User: The target is a Reelin domain-containing protein from Meganyctiphanes norvegica.
Target sequence: MEDITMKRCLLVLVVFYQLSTGSSLPMGSSFPTGSSFPTGFPIESCQMSPAQSSNFIKPAQENPSPFSLQAPAAVNPGQEIKLRLSGGIFREFLVRAYDSKGNSAGTFTRAPNYLSCDNKKDSATNATPLKKYDVEMLWRAPNYITSVTFRSVVIVDYNTAYMNNPFTIKIKKQ
The binder is a small two-helix protein, and this is the first parent sequence.
Starting binder: DLDEKIDQAAEEFKSLYKAFLIEKESGKVPEKEVIKDFLKESIEFAKANKEVLEEYLEKLEKEEKQ

The two are predicted to dock like this:
Amino acid sequence: MEDITMKRCLLVLVVFYQLSTGSSLPMGSSFPTGSSFPTGFPIESCQMSPAQSSNFIKPAQENPSPFSLQAPAAVNPGQEIKLRLSGGIFREFLVRAYDSKGNSAGTFTRAPNYLSCDNKKDSATNATPLKKYDVEMLWRAPNYITSVTFRSVVIVDYNTAYMNNPFTIKIKKQ
Amino acid sequence: DLDEKIDQAAEEFKSLYKAFLIEKESGKVPEKEVIKDFLKESIEFAKANKEVLEEYLEKLEKEEKQ
């Protein structure tokens, strides 16, 4: 019921937009000022290095992130789980997962946008720079037993970004 | 695939709306400014999702005729 209501609201927005965009619409759309990665993080960000984003990212140990990525603590191999990034208002993000050997692990099956850093859709990112309160994603765990560590970066605006503390879950038969 | 795109668009709008409610209730910014910002962001959302929404509308119209 709630999903049907939201779809109807989205249709109303499209109709309103079409009515308001007659012959006078300026060319192109404008995103909010100060957006770093309006359609998502680029492939260069796969390293998740502060040096690649040095002007916007403060060291985690000096400025702890208010954002967190929530996940089940233990997960079956091959299981699809929900991940939730939340903790405040943000615009852009990158989430990556690594197994105990440091290899990219698992696959994002539902996210706003994706990167394929090492494997197809192994990373999730934003599709727009619009304000977000939370973002839910679906991620499929690897088919083998391991620990998986998530790393994430969150951009609030041009001048403010956080690298979240990594956290680890276990992939094992339940 | 189209249902997945619509579901993703719906989740993005829910998040945008929730951010608006939080900023409005916080009182840190004058309410008129928060509303203006939300309206601008909603317009940009509609622009970014126009093709997906139009495709979904066409699907619903075909289902109505059948």
Binding here is judged in silico, by how a model rates each interface, and the structures are computed too; none of it is measured.

User: Take Ala9Met with Phe45Trp. In the binder's first helix, Ala9 only grazes target Leu10; in the second, Phe45 packs against target Leu10 and Leu130. What happens to binding in this variant?

Reply: It likely stays put, so the parent sequence is unchanged. Trp45 keeps both leucines and adds target Leu13, while Met9 still just grazes Leu10. Binder Glu54 loses its hydrogen bond to target Gln18. One aromatic ring probably does much the same job as another on this greasy patch.

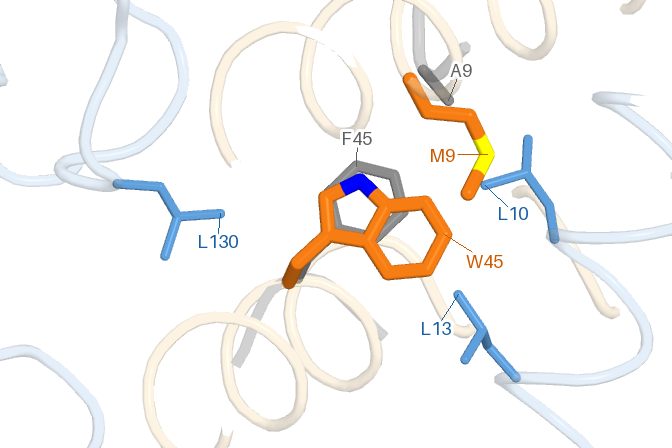
Ala9Met and Phe45Trp near target Leu10, Leu13 and Leu130, with old side chains gray, new ones orange and target residues blue. These views use one predicted model apiece and draw its polar contacts as dashes; the text goes by what most predictions agree on, which may be fewer bonds.

User: Now Ile6Met, Ala9Arg, Ala10Gln and Phe45Leu, all from that same parent. Ile6 brushes target Lys7, Ala9 brushes Leu10, Ala10 brushes Met6 and Leu10, and Phe45 packs as before. Say what this set does to the interaction with the target.

Reply: Nothing notable; the interaction is predicted to hold, and the parent stays. Leu45 keeps only target Leu130, Arg9 skims Ala127 and Thr128, and Met6 and Gln10 find no lasting partner. The binder shifts, costing Phe13 its packing on Met6 and Leu10, and Lys14 its salt bridge with target Asp3. Those contacts perhaps contribute little.

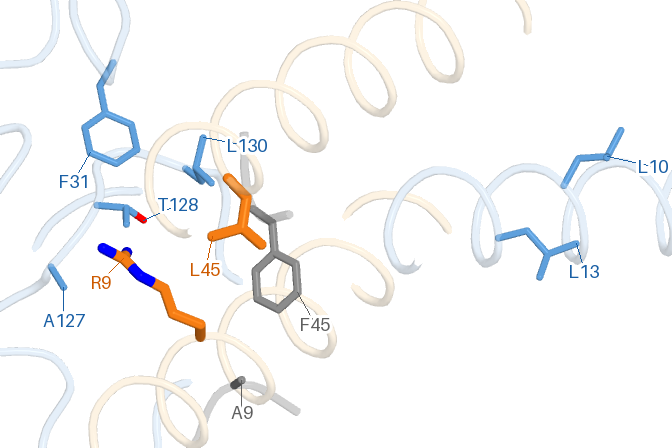
Phe45Leu and Ala9Arg, with target Leu10, Leu13, Phe31, Ala127, Thr128 and Leu130.

User: Next, Glu12Val and Leu16Met. On the first helix, Glu12 lightly touches target Thr128 and Leu16 packs against target Lys131. Would you be able to tell me whether this pair damages the interface?

Reply: Yes, binding likely suffers, by a plain margin, and the parent sequence stays. The model doesn't settle on a dependable placement for the variant, so its new contacts can't be read. Valine can't offer the charge or hydrogen bonding of glutamate, which may matter beside a threonine, but the two mutations can't be separated.

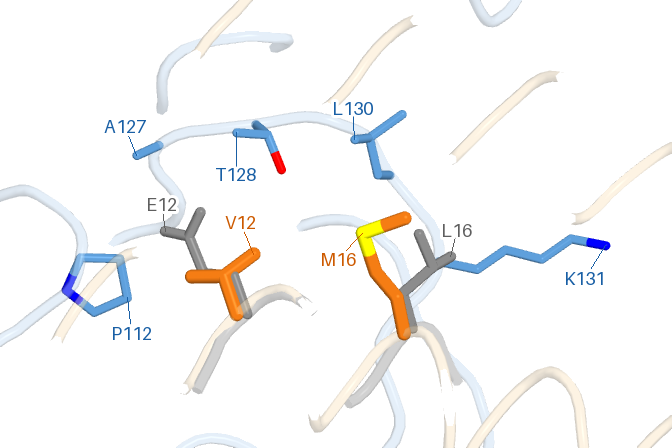
Leu16Met and Glu12Val beside target Pro112, Ala127, Thr128, Leu130 and Lys131.

User: What about Ala19Phe with Lys47Ile? Ala19 sits on helix one against target Ile89 and Lys131; Lys47, on helix two, packs on target Tyr17. Does the pair hurt the binder's binding?

Reply: Yes, the prediction is plainly worse, and the parent carries on. Again the modelled placement is too uncertain to describe new contacts. Phenylalanine is far larger than alanine, so crowding at position 19 is a reasonable suspicion, though Lys47Ile changes at the same time.

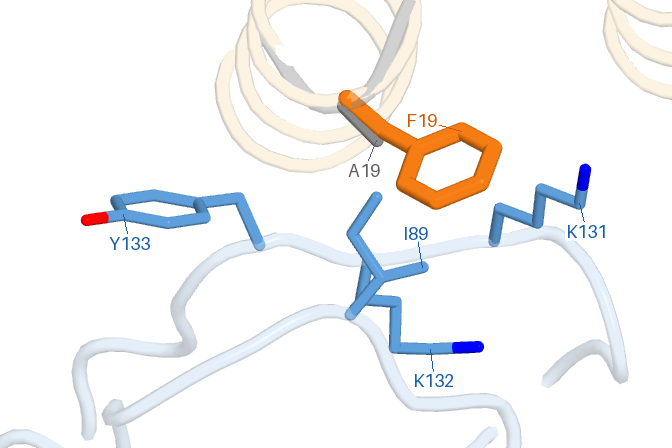
Ala19Phe, laid onto the earlier design's pose, near target Ile89, Lys131, Lys132 and Tyr133.

User: Try Phe45Tyr and Leu53Arg. Both are on helix two: Phe45 packs on target Leu10 and Leu130, Leu53 on target Leu10 and Val14. Does this undermine what the parent sequence already does well?

Reply: No, it is predicted to keep pace, without earning a place in the parent. Tyr45 packs on target Leu13 and Leu130, and Arg53 keeps Val14 alone. Phe13 loses Met6 and Leu10, and the Lys14 salt bridge with Asp3 goes too. The contacts don't explain why these losses cost so little.

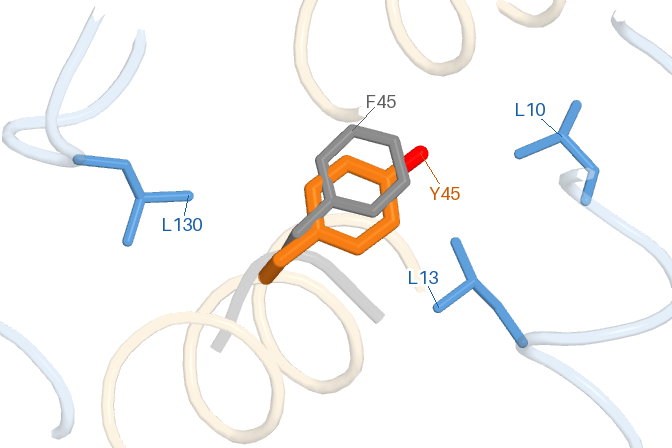
Phe45Tyr with target Leu10, Leu13 and Leu130.

User: Suppose someone swapped in Gln8Leu and Leu53Phe. Gln8, on helix one, skims target Arg110, Ala111 and Pro112; Leu53 packs on Leu10 and Val14. Would that be an upgrade for binding?

Reply: Yes, a plain upgrade by prediction, and this variant becomes the parent sequence. Leu8 now packs on Arg110, and nearby Glu11 gains a salt bridge with that same arginine. Phe53 holds the same two target residues with a larger, aromatic surface. Either mutation, or both, could be responsible.

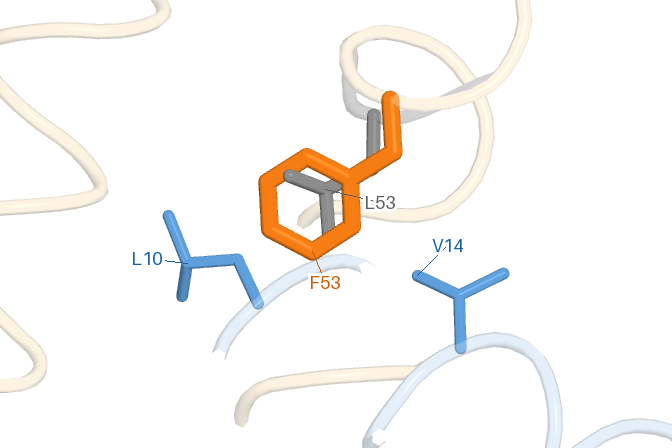
Leu53Phe against target Leu10 and Val14.

User: From the new parent, consider Ala9Trp, Phe13Thr, Asp37Ser and Glu44Val. Ala9 grazes target Leu10; Phe13 packs on Leu10 and Leu13; Asp37 forms a salt bridge with Lys131; Glu44 hydrogen-bonds to Ser30 and packs on Phe31. What happens to binding?

Reply: It likely goes down, and by a lot, so the parent remains. No trustworthy placement emerges for the variant. Serine and valine carry no charge, so the Asp37 salt bridge and the polar role of Glu44 are natural suspects, but four simultaneous mutations leave the blame unassigned.

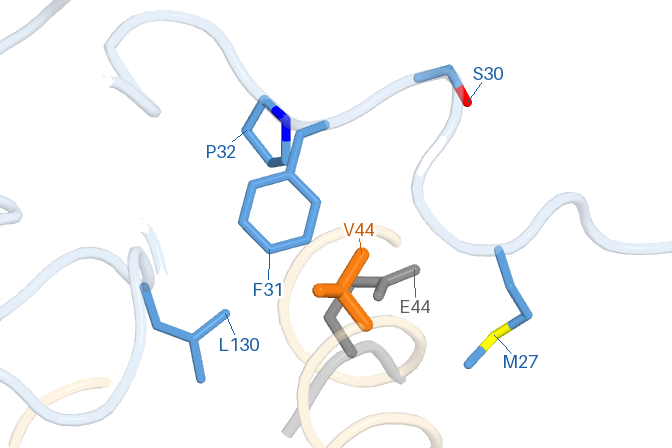
Glu44Val near target Met27, Ser30, Phe31, Pro32 and Leu130.

User: Suppose someone swapped in Glu23His and Phe53Leu. Glu23 packs on target Ile89 and Lys131 and pairs its charge with Lys131, while Phe53 packs on Leu10 and Val14. Would that be an upgrade?

Reply: No, a large predicted downgrade; the parent is kept. The new contacts can't be read with confidence. Histidine lacks the negative charge that answers Lys131, which may be part of the cost. Phe53Leu restores the starting residue, so it too could be giving something back.

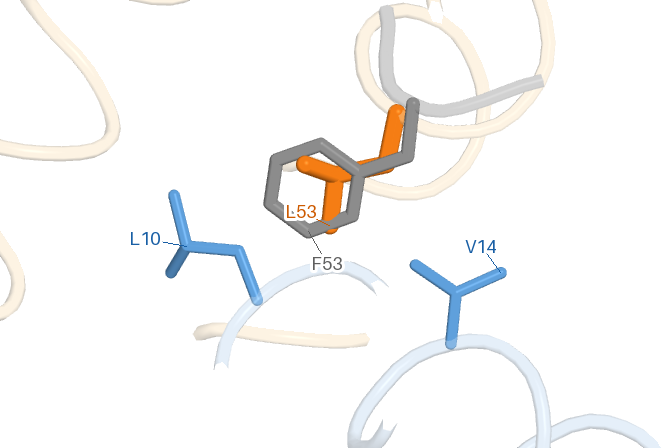
Phe53Leu with target Leu10 and Val14.

User: Say what Leu8Phe, Ala10Lys, Ile22Arg and Glu44Arg do together. In the parent, Leu8 packs on target Arg110, Ala10 brushes Met6 and Leu10, Ile22 packs on Tyr133, and Glu44 holds Ser30 and Phe31.

Reply: They loosen the interaction, with a large predicted loss, and the parent stands. The model gives no reliable placement to inspect. Three of the mutations add positive charge facing a target surface already rich in lysine and arginine, so repulsion is a likely contributor, though no single mutation can be singled out.

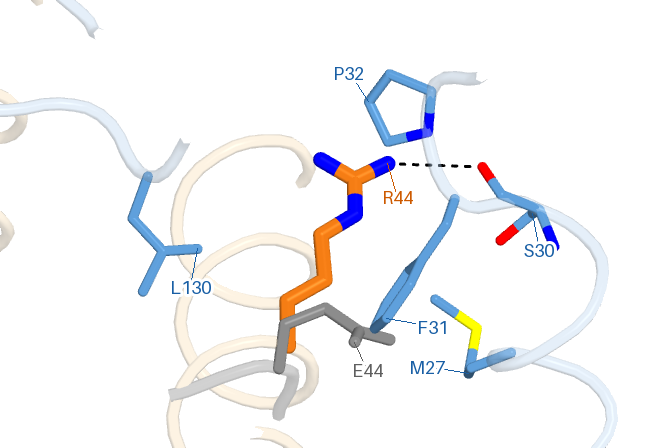
Glu44Arg near target Met27, Ser30, Phe31, Pro32 and Leu130.

User: Next is Lys14Glu with Glu41Leu. Lys14 packs on target Met6. Glu41, on helix two, packs on Phe31 and Leu130, forms a salt bridge with Arg91 and hydrogen-bonds to the backbone of Lys131. Would you be able to tell me whether this damages the interface?

Reply: Yes, binding likely suffers badly, and the parent is retained. Leu41 still packs, on target Pro32, Leu130 and Lys131, but the salt bridge and hydrogen bond are gone. Glu14 merely grazes Met6. Greasy contact probably can't replace the polar links at 41, though Lys14Glu may share the blame.

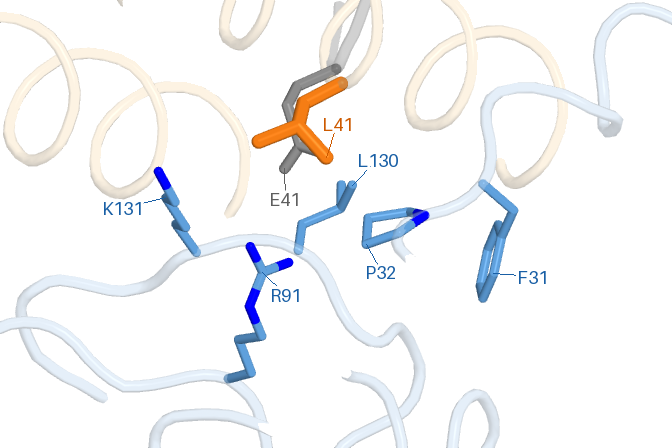
Glu41Leu among target Phe31, Pro32, Arg91, Leu130 and Lys131.

User: Same position, different chemistry: Glu41Lys, with Tyr56Phe. Glu41 has the contacts just described, and Tyr56 lightly touches target Lys7. Does this undermine what the parent sequence does well?

Reply: Yes, it is predicted to undermine it severely, so the parent doesn't change. The placement is too unsure for new contacts to be listed. Lysine reverses the charge beside target Arg91 and Lys131, where repulsion would be expected; Tyr56Phe is the less obvious suspect but isn't ruled out.

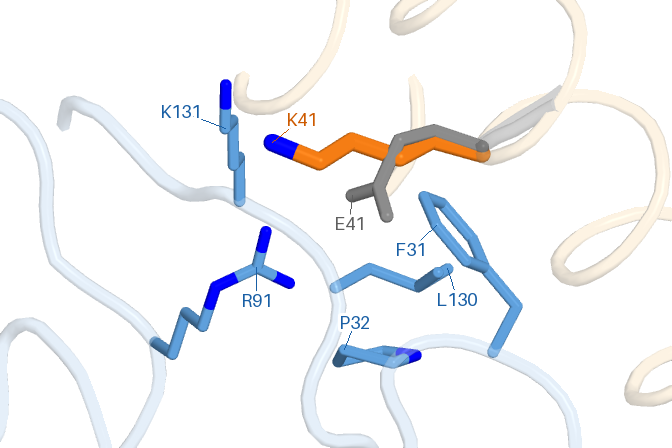
Glu41Lys, laid onto the earlier design's pose, with target Phe31, Pro32, Arg91, Leu130 and Lys131.

User: And Glu41Gln, together with Ile22Ala? Ile22 packs on target Tyr133, and Glu41 still has its salt bridge, backbone hydrogen bond and packing. Does this hurt the binder's binding?

Reply: No, it plainly helps by prediction, and this variant becomes the parent sequence. Gln41 gives up Arg91 and Phe31 but keeps the hydrogen bond to the Lys131 backbone and packs on Leu130 and Lys131. Ala22 still packs on Tyr133. Elsewhere, Ser15 gains a hydrogen bond to target Asp134, and Ala19 packs on Lys131. Hydrogen bonding may matter more than charge at 41, but the credit is shared with Ile22Ala.

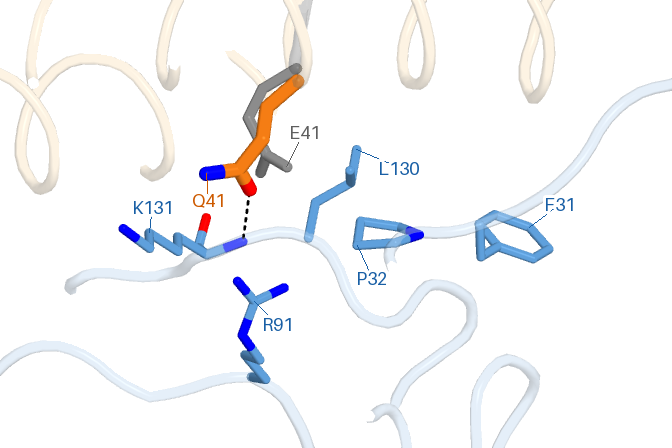
Glu41Gln with target Phe31, Pro32, Arg91, Leu130 and Lys131.

User: With that as the parent, suppose someone swapped in Phe13Tyr and Leu60Ile. Phe13 packs on target Leu10, and Leu60 grazes Leu11. Would that be an upgrade?

Reply: No, more of a wash in the predictions, and the parent is left alone. Neither Tyr13 nor Ile60 keeps a steady target contact. Both old contacts were modest, so perhaps this edge of the interface adds little.

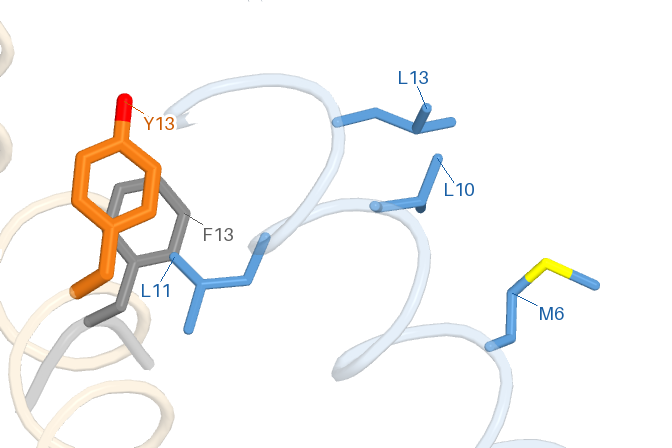
Phe13Tyr near target Met6, Leu10, Leu11 and Leu13.

User: What happens to binding with Glu12Phe and Glu23Asp? Glu12 now hydrogen-bonds to target Thr128 and packs on it; Glu23 packs on Ile89 and has a salt bridge with Lys131.

Reply: It likely goes down sharply, so the parent holds its place. Phe12 packs on target Leu130 and Lys132 instead, and its side chain can't replace the hydrogen bond to Thr128. Asp23 keeps the salt bridge but loses Ile89, which Ala22 picks up. Phe53 also loses its packing on Leu11. The lost hydrogen bond is a plausible cause, not an isolated one.

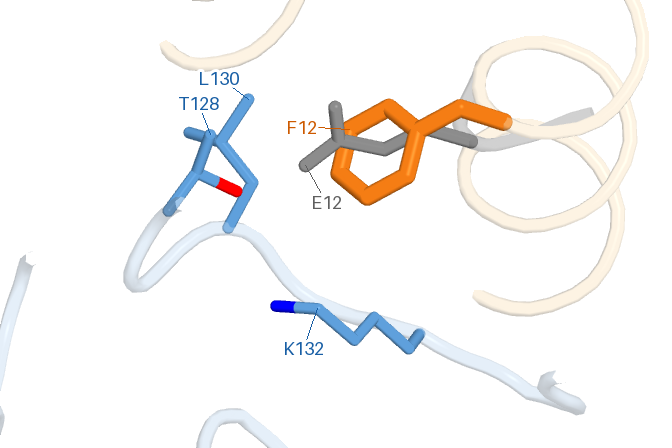
Glu12Phe with target Thr128, Leu130 and Lys132.

User: Say what Ala9Arg and Lys18Gly do to the interaction. Ala9 grazes target Leu10. Lys18 packs on Tyr133 and has a salt bridge with Asp134, despite Arg84 lying close by.

Reply: They loosen it, with a large predicted drop, and the parent stays. Gly18 has no side chain to reach Asp134 and only brushes Tyr133. Ser15 loses its hydrogen bond to Asp134 as well, and Arg9 finds no steady partner. Losing the lysine's charge probably hurts, though Ala9Arg comes along with it.

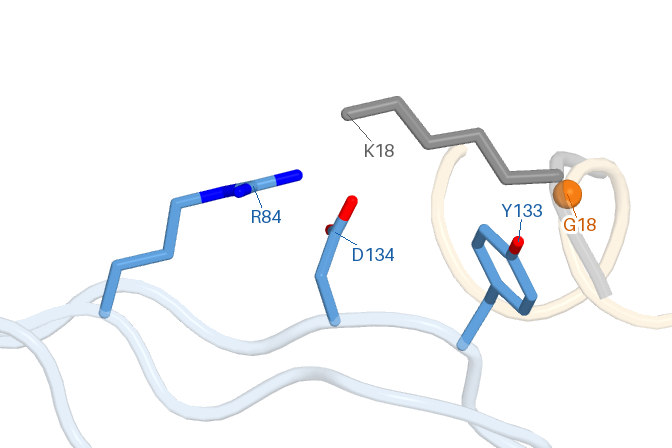
Lys18Gly near target Arg84, Tyr133 and Asp134.

User: Now Ala19Gly and Ala48Pro. Ala19 packs on target Ile89 and Lys131; Ala48, on helix two, grazes Phe31 and Thr128. Does this pair hurt binding?

Reply: Yes, the predicted harm is large, and the parent is kept. Gly19 only skims Ile89 and Tyr133, and Pro48 has no steady contact. Ser15 swaps its bond to Asp134 for a backbone-to-backbone one with Tyr133, Gln41 loses Leu130, and Phe53 loses Leu11. Proline and glycine both tend to weaken helices, which may explain losses this widespread.

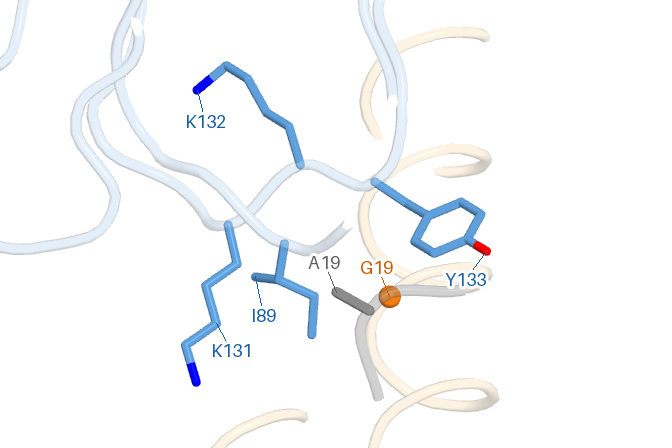
Ala19Gly beside target Ile89, Lys131, Lys132 and Tyr133.

User: How about Asp3Gln with Leu8Trp? Asp3 barely meets target Lys7, and Leu8 packs on Arg110 and Ala111. Does this undermine the parent's strengths?

Reply: Yes, plainly so by prediction, and the parent continues. Trp8 gains target Pro112 while keeping Arg110 and Ala111, but the binder shifts. Glu11 loses its salt bridge with Arg110, Phe13 loses Leu10, and Phe53 loses Leu11. Tryptophan's bulk may force that shift; Gln3, without a steady contact, can't be excluded.

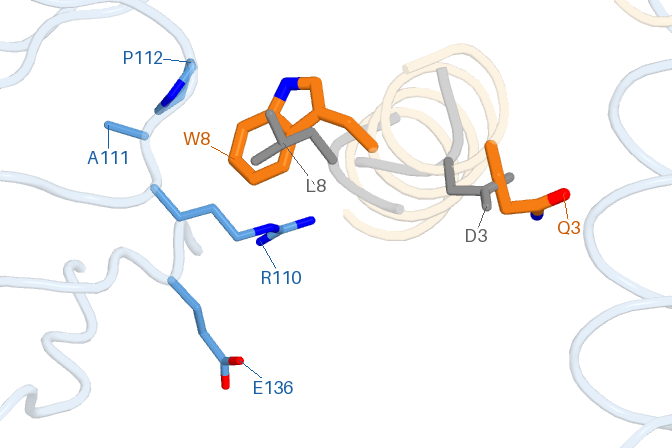
Leu8Trp and Asp3Gln, with target Arg110, Ala111, Pro112 and Glu136.

User: Consider Phe13Tyr again, now with Pro30Ser, Lys40His and Ala48Met. Phe13 packs on target Leu10, Ala48 grazes Phe31 and Thr128, and Pro30, in the loop between helices, and Lys40 touch nothing steadily. Would you be able to tell me whether this damages the interface?

Reply: No, it likely benefits binding, by a plain margin, and this variant takes over as the parent sequence. Met48 packs on target Phe31, Thr128, Pro129 and Leu130, and His40 packs on Pro32. Tyr13 and Ser30 make no steady contact. Methionine's longer, greasy side chain probably helps fill that patch, but the gain belongs to all four mutations together.

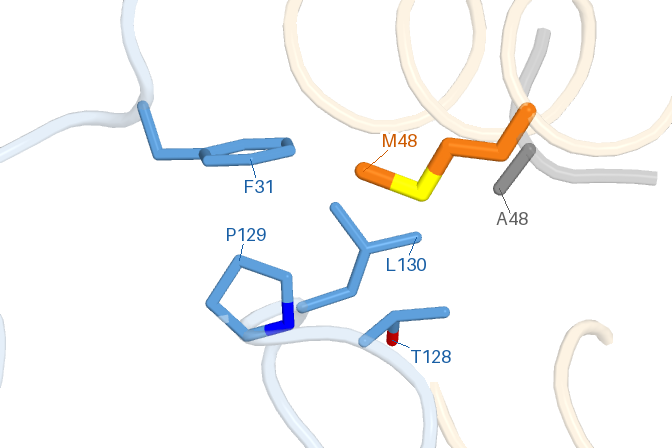
Ala48Met with target Phe31, Thr128, Pro129 and Leu130.

User: So which design ends up best overall, and what does this target want from a binder?

Reply: The last variant is the overall best, with a large predicted improvement over the starting design.
Final binder: DLDEKIDLAAEEYKSLYKAFLAEKESGKVSEKEVIKDFLHQSIEFAKMNKEVFEEYLEKLEKEEKQ

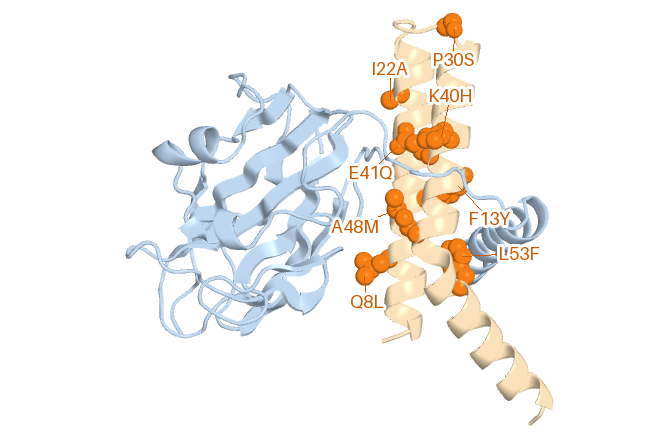
The whole complex, target pale blue and binder pale orange, with side chains that differ from the start as orange spheres.

Reply: The predictions favor a mixed surface: greasy contacts, with charges and hydrogen bonds placed among them. On helix one, Leu8 suits Arg110; the variants with larger aromatics there fare worse, though always with other mutations. Glu11 pairs with Arg110, Glu12 with Thr128, and Lys18 with Asp134. Keep Glu23 and Asp37 acidic to answer Lys131. Position 19 seems to want alanine, since variants with phenylalanine or glycine both lose. Alanine is enough at 22.

On helix two, position 41 favors a neutral side chain that hydrogen-bonds to the Lys131 backbone: glutamine beats glutamate, while the leucine and lysine variants fall far behind. Met48 covers Phe31 through Leu130, Glu44 packs on Phe31, and Phe53 appears better than leucine, with the usual doubt about partner mutations. Positions 45 and 13 are more forgiving: 45 accepts tryptophan, tyrosine or leucine at no clear cost, and 13 accepts tyrosine.

Avoid adding positive charge opposite Arg91, Arg110 and Lys131, trading polar links for grease alone, or putting proline or glycine into the helices.